The target is a MoaD/ThiS family protein from Gammaproteobacteria.

Target sequence: MIPRPVEITVKLFATLRDFLPEDAKFHAFKVEVSADDSPQEVLDRFNVPRAMSHLVLLNGVYLSLTEREKALFRDGDTLSVWPPVAGG

Starting nanobody, numbered sequentially along the chain: QVQLQESGGGLVQAGGSLRLSCAASGSISRIMLMDWDRQAPGKQRELVATIDSGGYTEYADSVKGRFTISRDNAKNTVYLQMNSLKPEDTAVYYCNAEILSRSGRLIDYWGQGTQVTVSS

In silico complex, binder last:
């Protein structure tokens, strides 16, 4: 049972596609999380390495390292993650 | 501050080919994702093809093997090569770009659409 459940969409781009579950489509999957979960806790749950979580956006807005540790989710939110950019 | 302009649509016989283009202009900072969507009359808009900033592509099952998305970064242009066209491909095709602003906001831009009509 998930306390205070909300459904979010997680999008993992570029090389992070390797961490997408089998049912993901177009870089995205839906997941039920607790409204008390932080973005970083959710990414850890899906085994996204912290070193590869370079650009993290909530509803298209950048999250600082401090913000990623806060309980910020509302139902219908989108969390998008991009890895560090390789040169060129 | 960013404009997307689709081109290349038209009327074509079944089995034919078309190449759509989508050129981005204006204050372009970082293009994170470009998509082609389509909407047929009476149907919901559907994602057809995507290409992300890492060059990874994905296609709707209905177009796999027939459509190819590609980009020319020097021209900020994305293409959709559409081969073996079928009447069910008839739709308005829309280009979308997700662009990261310098303020850290991901902003969606959409073109006005280009009509593709495939006759039997």
């Amino acid at each position: 049972m998930i306390p205070r459940p909300v459904e979010i969409t997680v999008k993992l781009f570029a090389t992070l596609r390797d961490f997408l579950p089998e049912d993901a489509k177009f870089h995205a999957f839906k997941v039920e999380v607790s409204a008390d979960d932080s973005p970083q806790e959710v990414l850890d749950r899906f085994n996204v390495p912290r070193a590869m979580s370079h650009l993290v956006l909530l509803n298209g807005v950048y999250l600082s390292l401090t913000e990623r540790e806060k309980a910020l989710f509302r139902d219908g939110d989108t969390l998008s993650v991009w890895p560090p950019v390789a040169g060129g | 501050q960013v404009q997307l302009q689709e081109s290349g649509g038209g009327l074509v016989q079944a089995g034919g080919s078309l190449r759509l283009s989508c050129a981005a202009s204006g204050s372009i900072s970082r293009i994170m994702l470009m998509d082609w969507d389509r909407q047929a009359p009476g149907k919901q808009r559907e994602l057809v093809a995507t290409i992300d900033s890492g060059g990874y592509t994905e296609y709707a099952d209905s177009v796999k093997g027939r459509f190819t998305i590609s980009r020319d970064n020097a021209k900020n242009t994305v293409y959709l090569q559409m081969n073996s066209l079928k009447p069910e491909d008839t739709a308005v095709y829309y280009c979308n770009a997700e662009i990261l602003s310098r303020s850290g906001r991901l902003i969606d831009y959409w073109g006005q659409g280009t009509q593709v009509t495939v006759s039997s």

All structures and effects reported here rest on computed predictions of the interface, not on measurement.

## Candidate 1: Y56L

The CDR2 substitution Y56L is predicted to bind far worse than its parent, the starting design. Binder Y56 lies against target A14, T15 and R17, whereas the leucine variant cannot be placed reliably. Leucine may fit this patch poorly in shape, but no new contacts are available to test that idea.

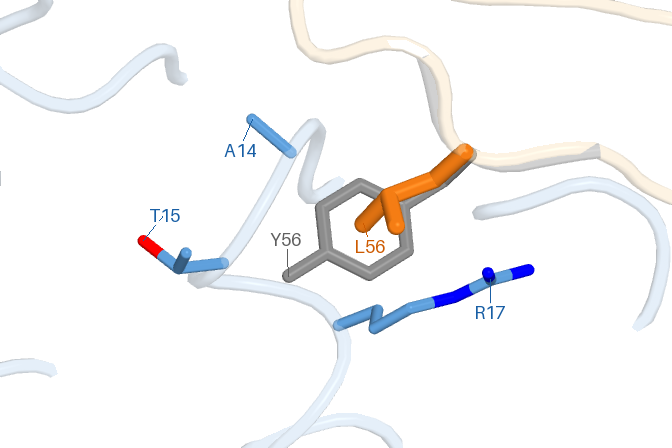
Y56L beside target A14, T15 and R17, with the old side chain gray, the new one orange and target residues blue. Throughout, dashed lines are the polar contacts of just the one model drawn; the text counts only contacts that most of the models share.

## Candidate 2: Y56I+E58L

Y56I+E58L is computed to be strongly unfavorable. In the parent, binder E58 rests against target F26 and hydrogen-bonds to its backbone, a bond no leucine side chain can make. The variant has no dependable binding geometry, and either substitution could be responsible.

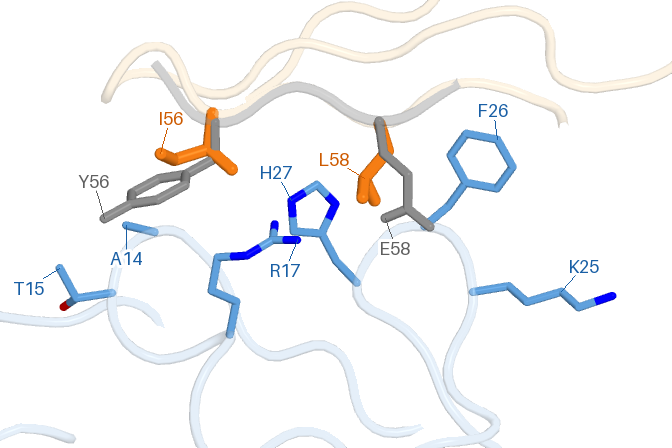
Y56I+E58L laid onto the parent's pose, near target A14, T15, R17, K25, F26 and H27.

## Candidate 3: E58Q+L100F

With E58Q+L100F, the nanobody is predicted to bind much more weakly. Glutamine removes the charge at binder position 58, while phenylalanine enlarges the CDR3 residue that meets target L55. The modelled complex is too uncertain to show which matters.

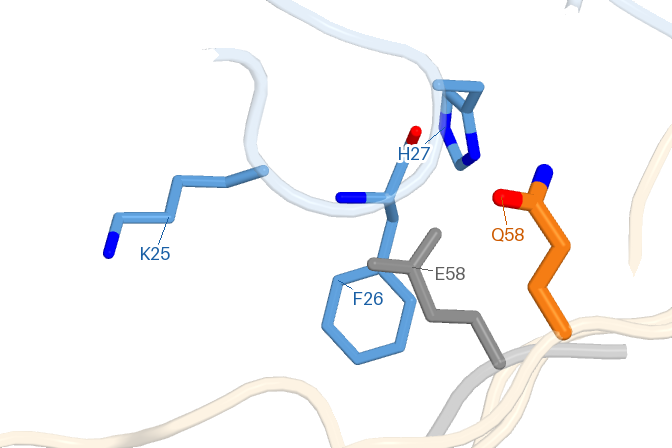
E58Q beside target K25, F26 and H27.

## Candidate 4: L100H+G104S

L100H+G104S is predicted to be highly damaging. Histidine brings polarity to a hydrophobic contact with target L55, and serine may restrict the loop where binder G104 forms a backbone hydrogen bond with target Y62. Both explanations are tentative, since no reliable complex emerges.

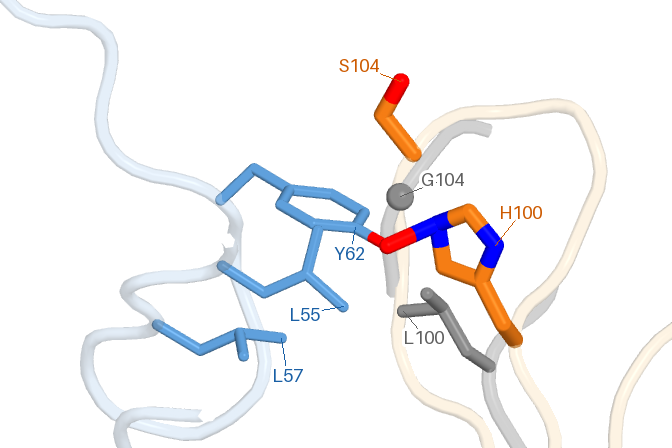
L100H+G104S beside target L55, L57 and Y62.

## Candidate 5: T50D+L106F

The pair T50D+L106F is predicted to bind worse. Binder D50 keeps the contact with target F26, and both it and binder E58 gain hydrogen bonds to target H27. In CDR3, F106 still meets target L57 and reaches W82, but gives up the packing and backbone bond that L106 makes with target G60.

Binder L100 also leaves target L55, and binder G104 loses its bond to target Y62. The disruption of CDR3 seems to outweigh the gains in CDR2.

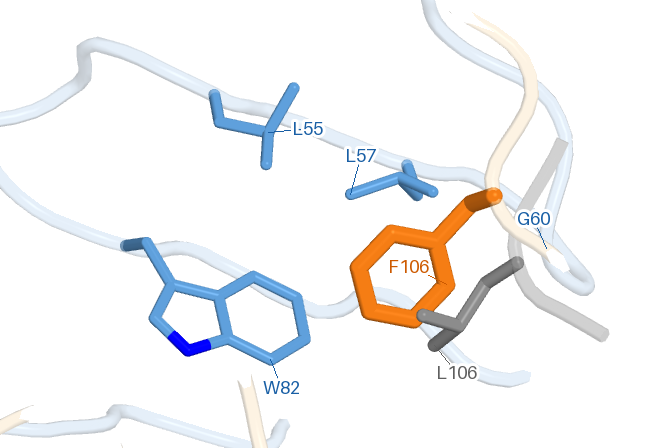
L106F among target L55, L57, G60 and W82.

## Candidate 6: L33Y

On its own, the CDR1 substitution L33Y is computed to be very unfavorable. Binder L33 sits against target F13, and the tyrosine variant finds no well-defined placement. A larger ring with a polar hydroxyl probably does not fit this hydrophobic contact.

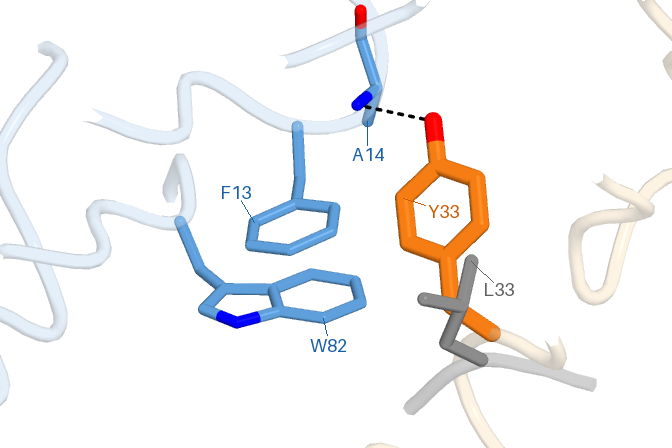
L33Y beside target F13, A14 and W82.

## Candidate 7: L33Y+Y56V

L33Y+Y56V is predicted to bind far more weakly than the parent, which is still the starting design. The residues facing target F13 and the A14 patch change together, and no trustworthy complex results. Because L33Y alone is enough for such a loss, little can be concluded about valine.

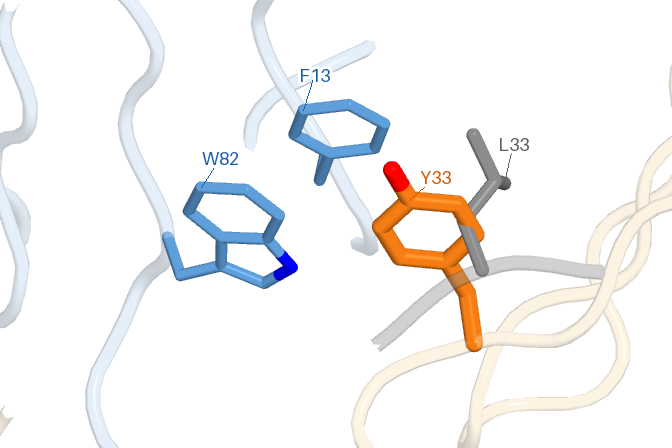
L33Y beside target F13 and W82.

## Candidate 8: M32W+G104Y

M32W+G104Y is predicted to be damaging. Binder W32 retains target W82 and adds V85, while binder Y104 lies against target L55 and Y62 but lacks glycine's backbone bond to Y62.

Elsewhere, binder D52 trades its hydrogen bond to target A14 for a salt bridge with R17, and binder Y56 leaves target A14 and T15. Target K25 meets binder E58 but also nears the like-charged binder K64. The added bulk appears to shift the interface at the expense of existing hydrogen bonds.

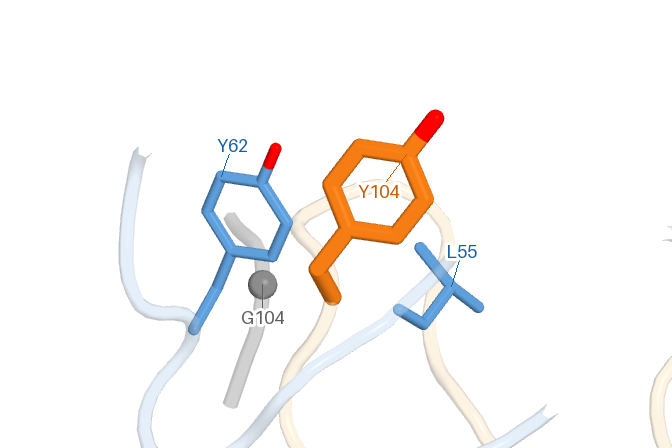
G104Y beside target L55 and Y62.

## Candidate 9: M34W+Y59F

M34W+Y59F is predicted to bind better, and this candidate becomes the parent. Binder position 34 has no persistent target contact before or after, and position 59 only grazes target F26 with either ring. The contacts do not explain the gain, and neither substitution can be credited alone.

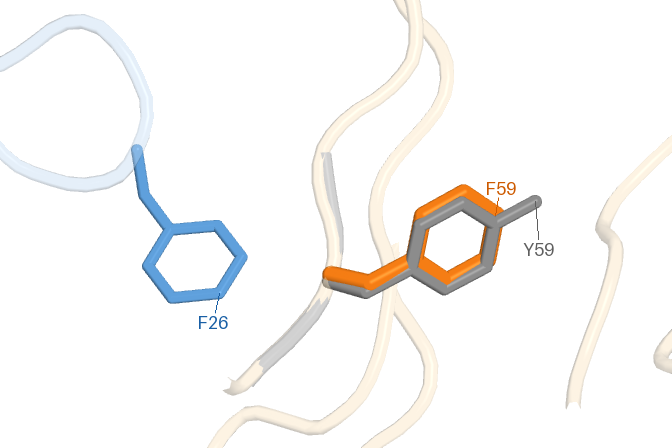
Y59F near target F26.

## Candidate 10: E58Y+L100N

Against the new parent, E58Y+L100N is computed to be strongly unfavorable. A bulky ring replaces the carboxylate bonded to the backbone of target F26, and a polar amide replaces the leucine against target L55. Either could be costly, but the variant's placement is too uncertain to tell.

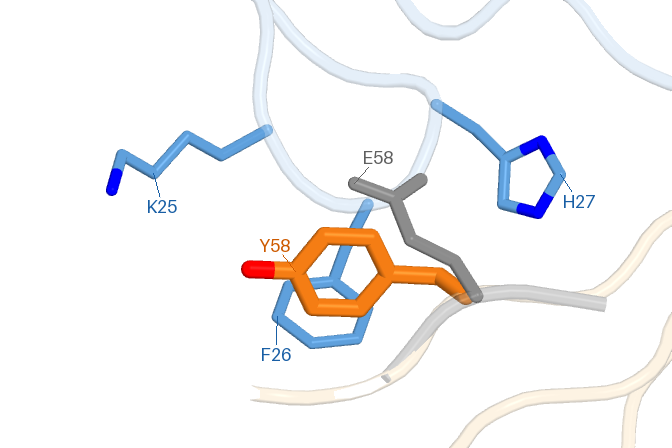
E58Y laid onto the parent's pose, near target K25, F26 and H27.

## Candidate 11: Y56V

Y56V is predicted to be advantageous and is carried forward. Binder V56 keeps target A14 and R17, releases T15 and gains H27, so this position does not require an aromatic ring. The contrast with Y56L suggests that a compact, β-branched side chain fits where leucine does not, although the two are tested on different parents. The result also points to L33Y as the likely liability in candidate 7.

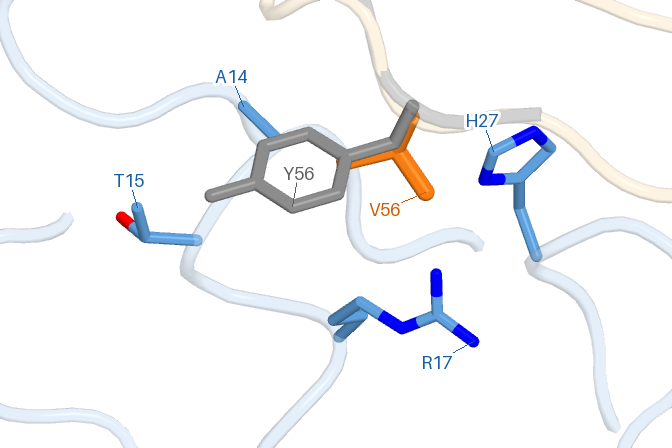
Y56V among target A14, T15, R17 and H27.

## Candidate 12: R105N

With R105N in CDR3, the nanobody is predicted to bind more weakly. Binder R105 only brushes target G60 and V61, and asparagine adds just a glancing contact with Y62. However, neighboring binder G104 loses its backbone bond to target Y62, and a new hydrogen bond from binder T50 to target H27 apparently fails to compensate. Position 105 may help set the loop's conformation despite making little contact itself.

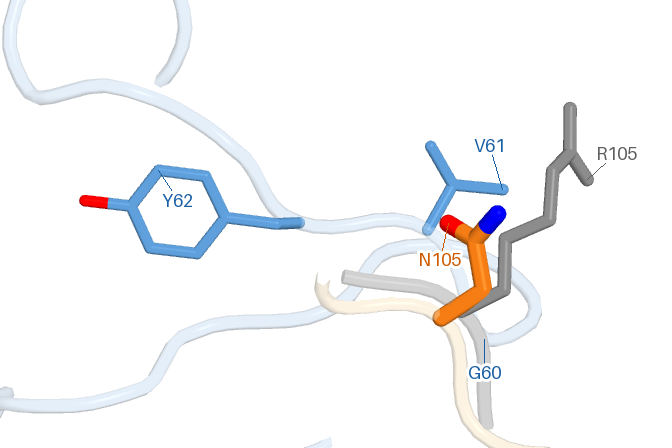
R105N near target G60, V61 and Y62.

## Candidate 13: L33I+E58D

L33I+E58D is predicted to bind more tightly, and both substitutions join the parent. Binder I33 keeps target F13 and adds W82 with no increase in size. The shorter D58 preserves the packing and hydrogen bond with target F26, while also resting against target K25 and forming a salt bridge with it.

Target K25 further gains a hydrogen bond with the backbone of binder F59 and a salt bridge with binder D61, although binder K64 brings a like charge close. Both the added hydrophobic contact and this polar network could contribute, and their effects are not separated.

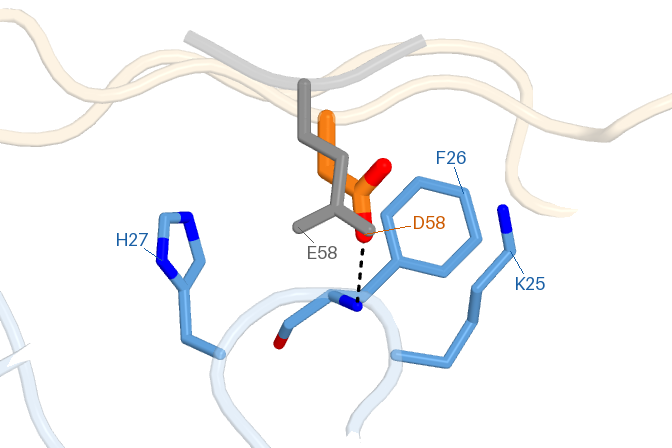
E58D beside target K25, F26 and H27.

## Candidate 14: V56I+L100Q

V56I+L100Q is predicted to be severely damaging. Binder I56 holds target R17 and H27 but loses A14, and Q100 gives up target L55 without finding a steady partner. The bond from binder G104 to target Y62 disappears, and binder L106 shifts its packing from target G60 to W82. Both CDR2 and CDR3 thus lose contacts, and either loop could account for the result.

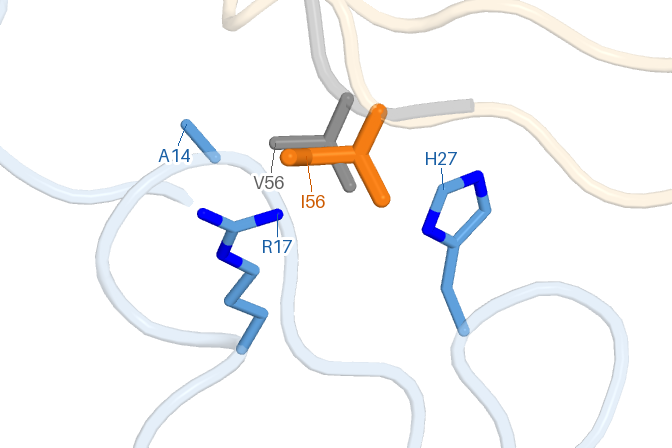
V56I beside target A14, R17 and H27.

## Candidate 15: R105L+L106Q

The adjacent substitutions R105L+L106Q are predicted to bind far worse. The contacts do not account for this: binder L105 remains peripheral, Q106 keeps target L57 and G60 along with the backbone bond, and binder L100 even gains target L57. Possible costs include burying a polar amide against a leucine and losing arginine's influence on the loop.

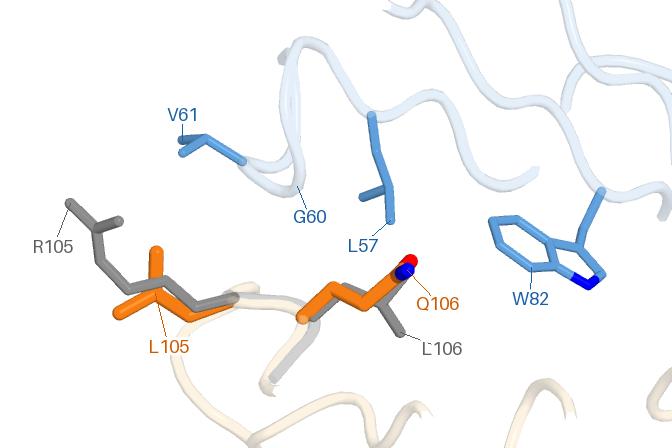
R105L+L106Q near target L57, G60, V61 and W82.

## Candidate 16: V56W+L100W

V56W+L100W is computed to be highly unfavorable. Binder W56 keeps target A14 and R17 and hydrogen-bonds to the A14 backbone, but loses H27. Binder W100 meets target L57 instead of L55, while binder L106 exchanges its packing against target G60 for W82. One or both indoles may be too large to preserve the parent's fit.

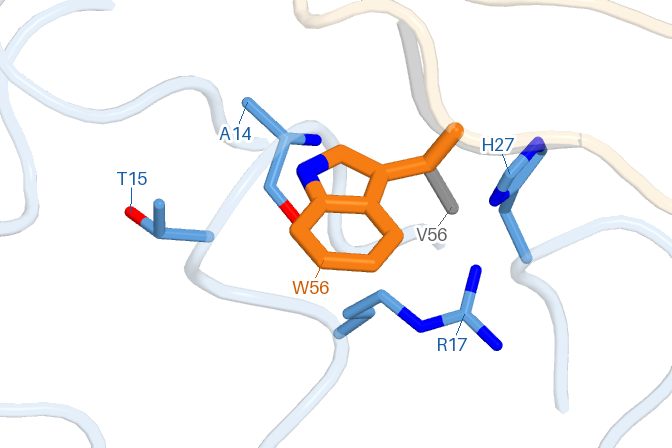
V56W among target A14, T15, R17 and H27.

## What the target asks of a binder

The best design is candidate 13, which carries L33I+M34W+Y56V+E58D+Y59F and is predicted to bind far better than the starting nanobody.

Final sequence: QVQLQESGGGLVQAGGSLRLSCAASGSISRIMIWDWDRQAPGKQRELVATIDSGGVTDFADSVKGRFTISRDNAKNTVYLQMNSLKPEDTAVYYCNAEILSRSGRLIDYWGQGTQVTVSS

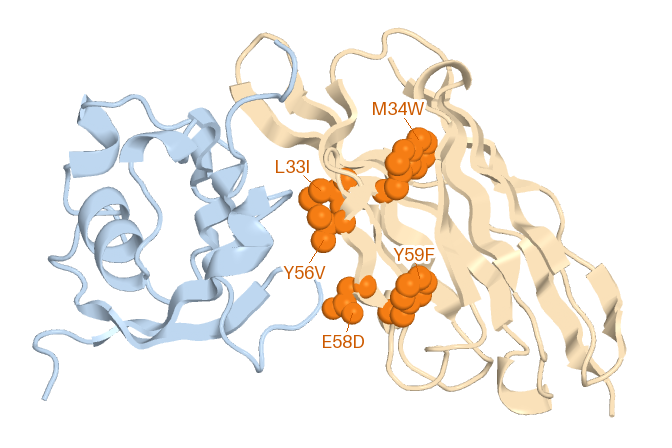
The final complex, with the target pale blue, the binder pale orange and side chains that differ from the start as orange spheres.

The predictions favor moderately sized nonpolar side chains against the target's hydrophobic surface. Binder M32 and I33 together cover target W82 and F13, while binder L100 and L106 meet target L55 and L57. They also favor a CDR3 that pairs its backbone with the target, through binder G104 to target Y62 and binder L106 to target G60, with R105 retained between them.

Around CDR2, the preferred residues are a compact valine at position 56, against target A14, R17 and H27, and a short acid at 58, which engages target F26 and joins binder D61 at target K25. Binder L47 and T50 also contact target F26, and binder D52 and S53 hydrogen-bond to target A14 and W82, although none of these four is varied alone. Binder W34 and F59 are favored as a pair, for reasons that remain unclear.

The predictions argue against tyrosine at binder position 33, leucine at 56 and asparagine at 105. On the less direct evidence of paired substitutions, they also disfavor aromatic or polar residues at 100 and 106, removal of the acid at 58, and replacement of G104. New contacts offer no predicted net benefit in any candidate that loses a CDR3 backbone bond to the target.